Client: The target is a histidine phosphatase family protein from the Patescibacteria group.

Target sequence: MKHVYFLRHGQTLFNKKMRHQYASTPLSAEGRKQARAIADKIKELRIDYILTSPYERAKETAELVAEVVGNPPIECSDLLAELRRPKTLHGTSWFSPKSVFIMGLLYLFASRKNWHFSDEENLEEFRLRSKEALDYIASKEGKNILVVTHAGLMSNFISSIKHDGLDSLREYKRALWKTLRIGNCSFVSAKWSPRGKYGETLDGTWSVEEPITCPV

Starting nanobody, numbered sequentially like the target: QVQLQESGGGTVQPGGSLKLSCSAAPESTLSRRAVGWFRQAPGQEREFVAGINWGGEFTYYADSVKGRFTISRDNAMNAVYLQMNSVKAEDTAVYYCAASSLRYLAGTRMEPDYWGQGTQVTVSS

Backbone model:
Amino acid sequence: MKHVYFLRHGQTLFNKKMRHQYASTPLSAEGRKQARAIADKIKELRIDYILTSPYERAKETAELVAEVVGNPPIECSDLLAELRRPKTLHGTSWFSPKSVFIMGLLYLFASRKNWHFSDEENLEEFRLRSKEALDYIASKEGKNILVVTHAGLMSNFISSIKHDGLDSLREYKRALWKTLRIGNCSFVSAKWSPRGKYGETLDGTWSVEEPITCPV
Amino acid sequence: QVQLQESGGGTVQPGGSLKLSCSAAPESTLSRRAVGWFRQAPGQEREFVAGINWGGEFTYYADSVKGRFTISRDNAMNAVYLQMNSVKAEDTAVYYCAASSLRYLAGTRMEPDYWGQGTQVTVSS
């Protein structure tokens, strides 16, 4: 049995300003404070392994938490990255005409499995990657695993565990609304229970507990 | 069915530079795949050198080449490149381009589904 804890990265200035972020966007001062505060709160969970998204905001959150919880190993994987949006949106306001138009198209065509606007990840690709990410996490040797990631991927994990994935537009819309409610340094506890004792390390059952809001 | 073609191999002096290219036929797009470079020196196992995810925003390097080699991709040209700078004698190997069915990498681990034929790089004075 593994205990898995999903943590959304700390605040960035682009979160605060409602802008589409770059891969390199760093934590704000408030984001670093959040990361240390949640780390103090989870100290007693005996985190023995950390997995992180390769985005700078997630890596920095993971490093700050690691310093407080005993410096467990940190492994980086782009399986844990956020839903990839079109590169042309980087740095733009959520409310700019470009952003509204493109995000509107992505929403309208969300159920089209082979459709893309440009270089983004569509819903089907994201759903499949989310399943691979859960298998990847389950494959790790740790017993108490912290996963530092993003609101969109966390929403998709929760949907995959509770609702058997994102198979419809209705489920996508529900996951999107949950994404809006997952604050920076929000924390979700989960368990993975293997089905067999030997040779079945990737075969098991996930369960999710109530999210914990960041204390700051 | 992805057919990969490496080019750019050859002989280079220690401290020199070389650029390897990996391309696929237009019908076999690389833009939806993670791509990597591996190398094999005589008597050694094939080892990971560098990898790049499908969008190009995440790159991974073996410790032995960090700071000297750069992987990049040009999806319009259906190509991936390995810029080798400050080469050393221990960089002498056959270099293989490899592509995965997957878009993503887990650090330096990659399980390629498709391999090129390889191109020889020899570092000699």

Consultant: Every structure and outcome here comes from computational prediction, with nothing measured in an assay.

Client: Does R103H+L105V do anything to binding at all?

Consultant: Yes, it is predicted to strengthen it greatly, and this variant becomes the working design. In the binder's CDR3, Arg103 forms a salt bridge with target Glu125, whereas His103 hydrogen-bonds to target Glu121. Val105 keeps a backbone hydrogen bond to target Asp78. Binder Tyr104 and Ala106 gain hydrogen bonds to target Glu132 and Asp78 respectively, while binder Gly107 loses its bond to target Cys76. Smaller side chains may let the loop settle better, but neither mutation can be credited alone.

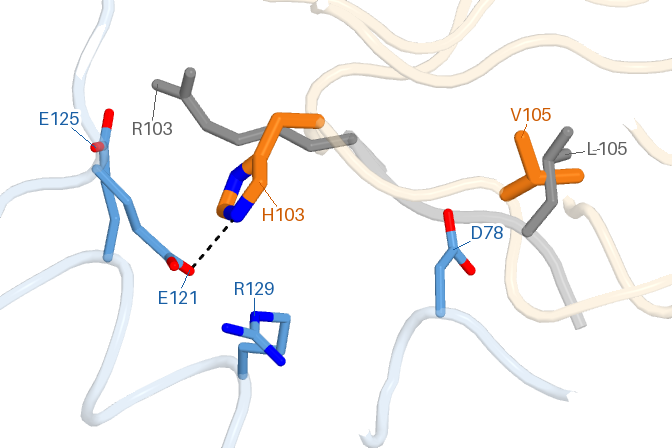
R103H+L105V near target Asp78, Glu121, Glu125 and Arg129, with old side chains gray, new ones orange and target residues blue. These views use one predicted model apiece and draw its polar contacts as dashes; only those that persist from model to model count as bonds in the text.

Client: I'd welcome your opinion on whether R32T pushes affinity up or down.

Consultant: Sharply down in the prediction, with no reliable binding position. Arg32 in CDR1 lies against target His116, hydrogen-bonds to it and to the Glu120 backbone, and forms a salt bridge with Glu125. Threonine is short and neutral, and probably cannot span that acidic patch.

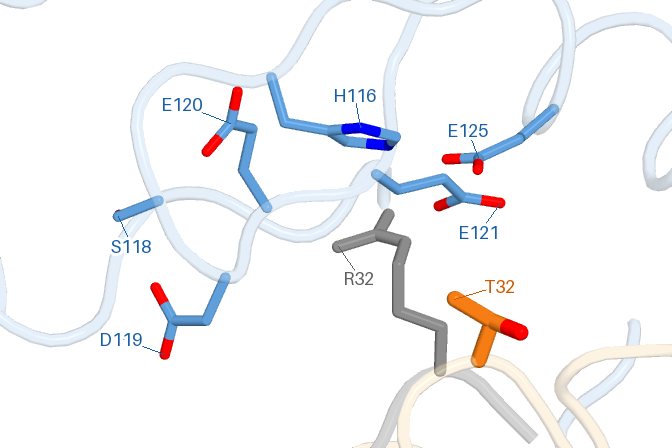
R32T beside target His116, Glu120 and Glu125.

Client: Would W54D+F58Y+Y104W be considered affinity-maturing?

Consultant: No, it badly erodes predicted affinity, and the nanobody's placement becomes uncertain. In CDR2, Trp54 rests against target Arg84 and the acidic Asp119 to Glu121 stretch, while Phe58 covers target Pro54 and Tyr55. Binder Tyr104 contacts target Leu79 and Arg129 and hydrogen-bonds to Glu132. Aspartate could be repelled by the acidic stretch, and tryptophan lacks tyrosine's hydroxyl, but the individual costs are unknown.

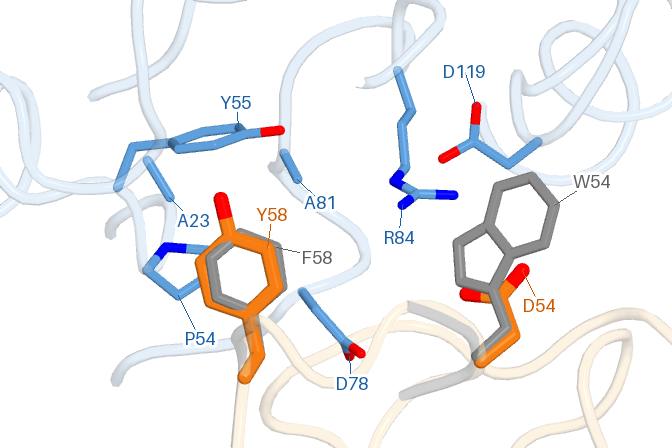
W54D and F58Y overlaid on the working design's pose, near target Pro54, Tyr55, Arg84 and Asp119.

Client: Is the Y60D+G107F variant a stronger binder than the working design?

Consultant: No, it is modelled as much weaker, without a dependable docking arrangement. Binder Tyr60 leans on target Asp78 and hydrogen-bonds to its backbone, and Gly107 just grazes target Ser77 and Asp78. The variant puts a negative charge near Asp78 and a large ring where there was no side chain. Either could be responsible.

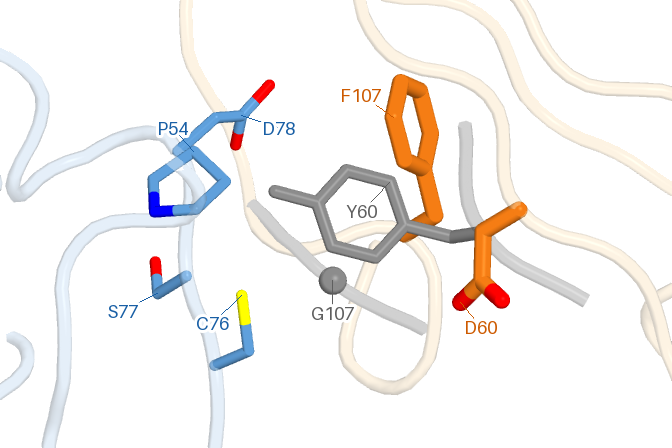
Y60D+G107F near target Pro54, Cys76, Ser77 and Asp78.

Client: Does V105S+G107N sacrifice binding strength?

Consultant: Yes, a great deal of predicted strength is sacrificed, and no convincing complex emerges. Binder Val105 bonds to target Asp78 through its backbone, which serine could also do, so that contact doesn't explain the loss. Removing valine's branched hydrophobic group or glycine's flexibility might unsettle CDR3.

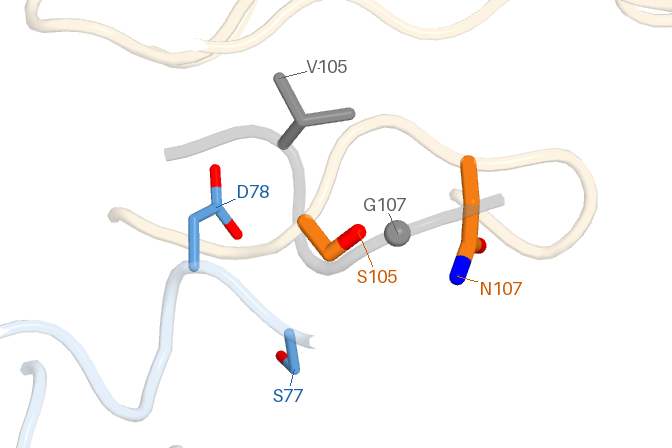
V105S+G107N beside target Ser77 and Asp78.

Client: Does R32K have any effect on binding?

Consultant: Yes, it is predicted to weaken it severely, leaving the binding position unresolved. Lysine retains the positive charge, so charge alone seems insufficient. Arginine's flat guanidinium group can donate hydrogen bonds in several directions, which probably helps it engage target His116, Glu120 and Glu125 together.

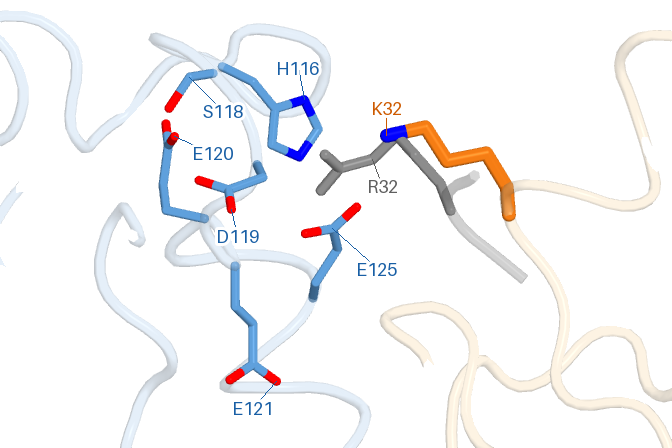
R32K near target His116, Glu120 and Glu125.

Client: In your opinion, does E57Y move affinity up or down?

Consultant: Far down, by the prediction, and the nanobody cannot be placed with confidence. Glu57 in CDR2 touches target Ala23 and forms a salt bridge with Arg84. Tyrosine removes the negative charge and adds bulk, and either change could spoil that pairing.

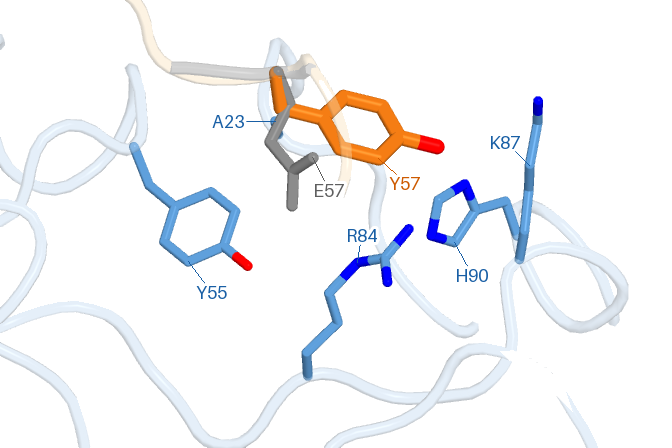
E57Y overlaid on the working design's pose, near target Ala23, Tyr55 and Arg84.

Client: Would G107N on its own count as affinity-maturing?

Consultant: No, it erodes predicted affinity, though less than it does alongside V105S. Where glycine brushes target Ser77 and Asp78, asparagine also skims Glu75 and Tyr136 without making a firm contact. The loop may need glycine's small size or backbone freedom. The comparison also suggests that V105S adds a cost in the double variant.

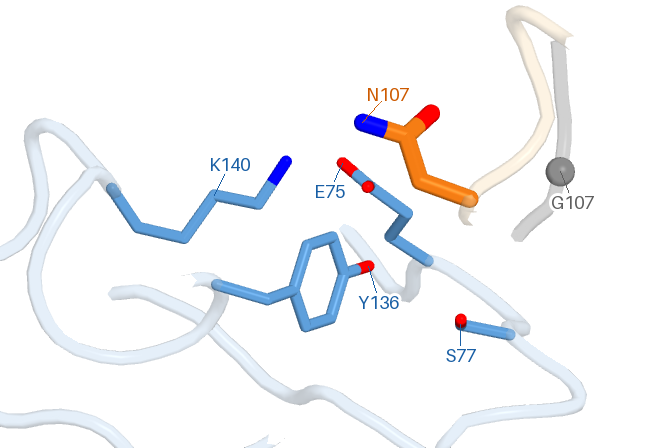
G107N near target Glu75, Ser77, Tyr136 and Lys140.

Client: Is the G55W variant a stronger binder than the working design?

Consultant: Yes, it is predicted to be stronger, and it becomes the working design. Gly55 in CDR2 hardly reaches target Arg84, but tryptophan lies against it and hydrogen-bonds to the target's Asp119 backbone. An indole ring suits an arginine neighbour and carries its own hydrogen-bond donor, which plausibly explains the gain. Binder Asn53 also picks up a hydrogen bond to target Asp78. In exchange, binder Arg32 loses its salt bridge, Phe58 leaves target Tyr55, and Tyr60 loses its bond to the Asp78 backbone.

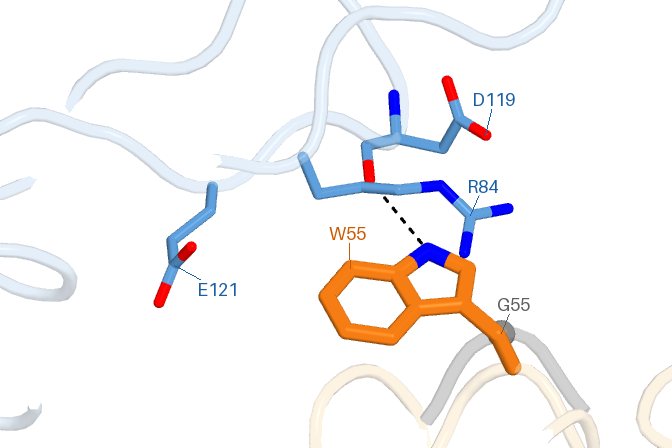
G55W beside target Arg84, Asp119 and Glu121.

Client: Does L30I+V105I+A106P give up binding strength?

Consultant: Yes, predicted strength falls steeply, and no trustworthy pose remains. Leu30 in CDR1 has no lasting target contact, Val105 bonds to target Asp78 through its backbone, and Ala106 lightly touches target Leu79 and Glu132. Proline restricts the backbone and removes its amide hydrogen, so it could distort CDR3, but this variant doesn't isolate it.

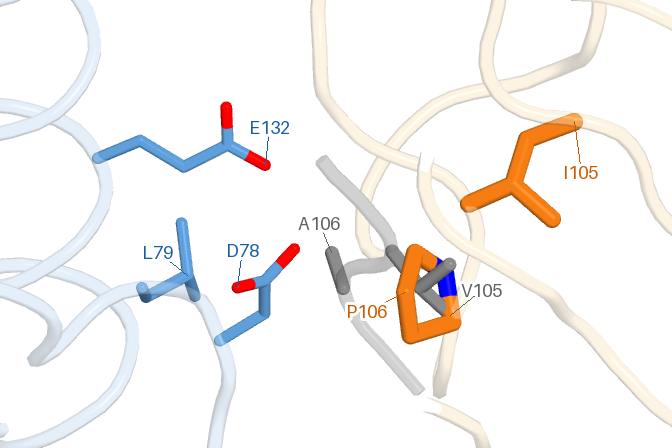
V105I and A106P overlaid on the working design's pose, near target Asp78, Leu79 and Glu132.

Client: Does R32L+E57P+L102F do anything to binding?

Consultant: Yes, it greatly weakens modelled binding, with no clear docking position. Leucine cannot reproduce binder Arg32's hydrogen bonds to target His116 and the Ser118 and Glu120 backbone. Proline cannot replace Glu57's salt bridge with target Arg84. Both positions have already proved sensitive, so we learn little about binder Leu102, which only grazes target Glu132.

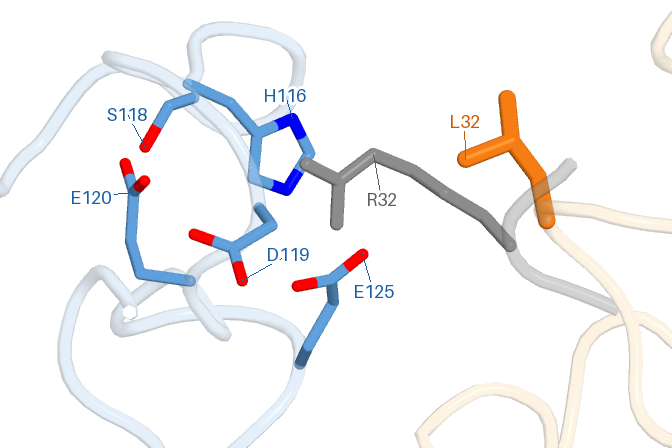
R32L overlaid on the working design's pose, near target His116, Ser118 and Glu120.

Client: Which way do you think E57D+Y60L+V105I pushes affinity?

Consultant: Up, according to the prediction, so this is now the working design. The shorter Asp57 keeps the salt bridge with target Arg84 and adds packing and a hydrogen bond with target Tyr55, despite sitting near the like-charged Asp78. Binder position 60 has no stable contact before or after, and Ile105 retains the backbone bond to target Asp78.

Elsewhere, binder Trp54 gains a hydrogen bond to the target's Asp119 backbone, and Trp55's backbone bonds to target Lys87. Binder His103 and Tyr104 lose packing against target Glu121 and Asp78 respectively. Asp57 is a plausible contributor, though the mutations are not separated. Isoleucine at 105 is evidently tolerated here, which shifts suspicion in the earlier variant toward A106P or L30I.

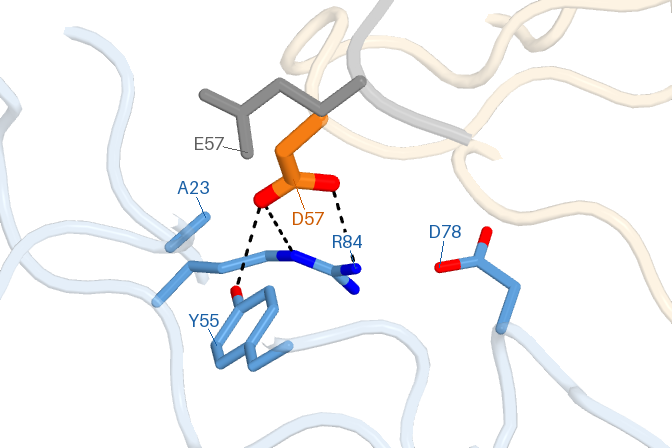
E57D among target Ala23, Tyr55, Asp78 and Arg84.

Client: Would D57E+I105K be considered an affinity-maturing change?

Consultant: No, predicted affinity erodes heavily, and the complex becomes uncertain. Returning to glutamate may forfeit Asp57's contacts with target Tyr55, but earlier working designs accommodate it. That points toward Lys105, without proving it. Although a positive charge near target Asp78 sounds attractive, the bond there uses the binder's backbone, and the side chain may need to stay hydrophobic.

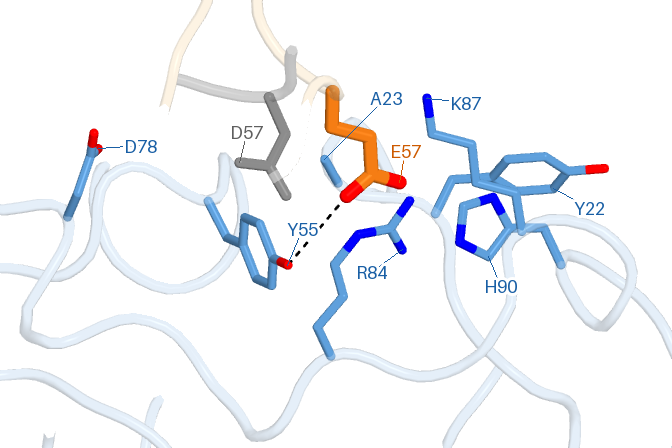
D57E near target Tyr55, Asp78, Arg84 and Lys87.

Client: Is the R32Q variant a stronger binder than the working design?

Consultant: No, it is computed to be weaker. In this design, binder Arg32 engages target His116 and the Glu120 backbone, and again forms the salt bridge with Glu125. Glutamine loses all of that and merely brushes target Ser118. Being long and polar apparently doesn't substitute for the guanidinium group.

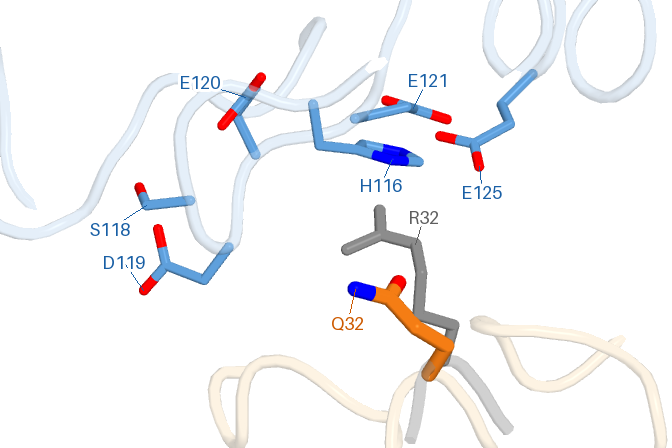
R32Q near target His116, Ser118, Glu120 and Glu125.

Client: Does R32K+F58H sacrifice binding strength?

Consultant: Yes, the predicted loss is large. Lys32 still rests against target His116 but lacks arginine's hydrogen bonds and salt bridge. His58 contacts target Pro54 and Asp78 as phenylalanine does, while binder Trp54 loses its bond to the target's Asp119 backbone. R32K is damaging by itself in an earlier design, so it is the likelier cause, though F58H may contribute.

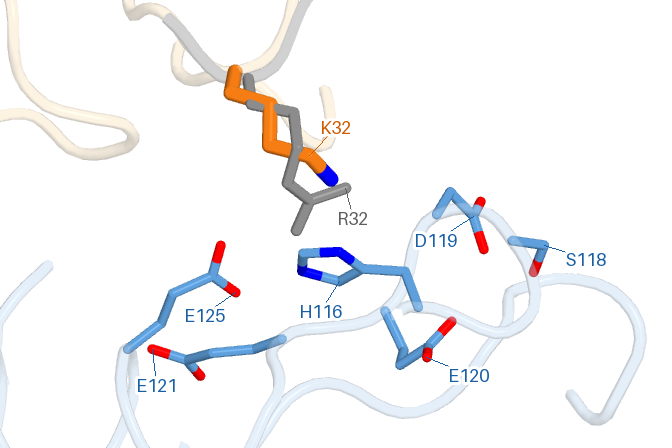
R32K beside target His116, Glu120 and Glu125.

Client: Does N53R change binding at all?

Consultant: Yes, it is predicted to weaken it greatly. Asn53 in CDR2 sits against target Asp78 and hydrogen-bonds to it. Arginine makes a salt bridge there but also brings its positive charge close to target Arg84. Binder Trp54, Trp55 and Asp57 lose hydrogen bonds to target Asp119, Lys87 and Tyr55 respectively. The new salt bridge, and some packing regained by binder His103, apparently cannot offset that disruption.

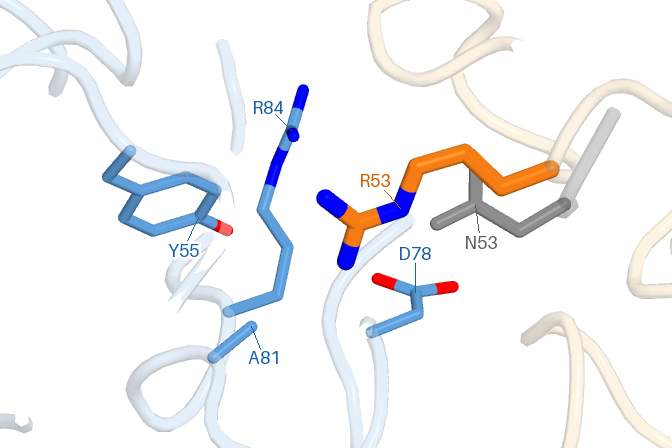
N53R among target Tyr55, Asp78, Ala81 and Arg84.

Client: Which design comes out best overall?

Consultant: The one carrying G55W+E57D+Y60L+R103H+L105I relative to the start. It is predicted to bind far better than the starting nanobody, with a confidently modelled interface.

Its sequence is: QVQLQESGGGTVQPGGSLKLSCSAAPESTLSRRAVGWFRQAPGQEREFVAGINWWGDFTLYADSVKGRFTISRDNAMNAVYLQMNSVKAEDTAVYYCAASSLHYIAGTRMEPDYWGQGTQVTVSS

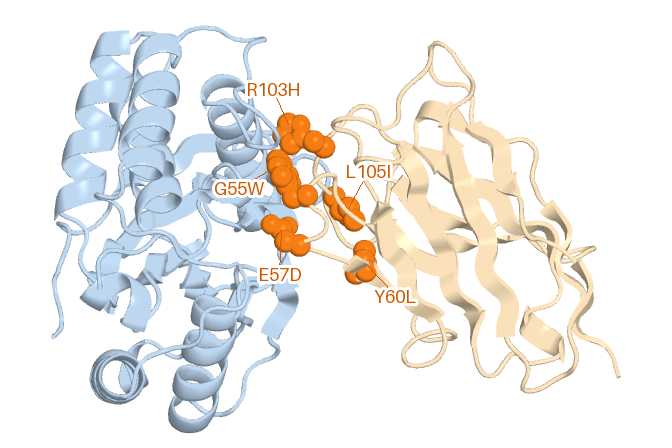
The whole final complex, with the target pale blue, the binder pale orange and side chains that differ from the start as orange spheres.

Client: What does this target want from a binder?

Consultant: The predictions favor arginine at binder position 32, facing target His116, Glu120 and Glu125. Around target Arg84 and Asp119, they favor tryptophan at 55 beside the retained Trp54, plus an acidic residue at 57, where aspartate also bonds to target Tyr55. Target Asp78 is served by a small, neutral Asn53 and the backbone of position 105, where the favored designs carry valine or isoleucine. Glycine is preferred at 107.

Binder Phe58 against target Pro54, His103 against Glu125, and Tyr104 against Leu79, Arg129 and Glu132 complete the interface, though none is tested alone.

The predictions argue against replacing Arg32, even with lysine, and against arginine at 53, tyrosine at 57 or asparagine at 107. With less certainty, because they appear only in combinations, they also discourage aspartate at 54 or 60, serine or lysine at 105, proline at 57 or 106, and phenylalanine at 107.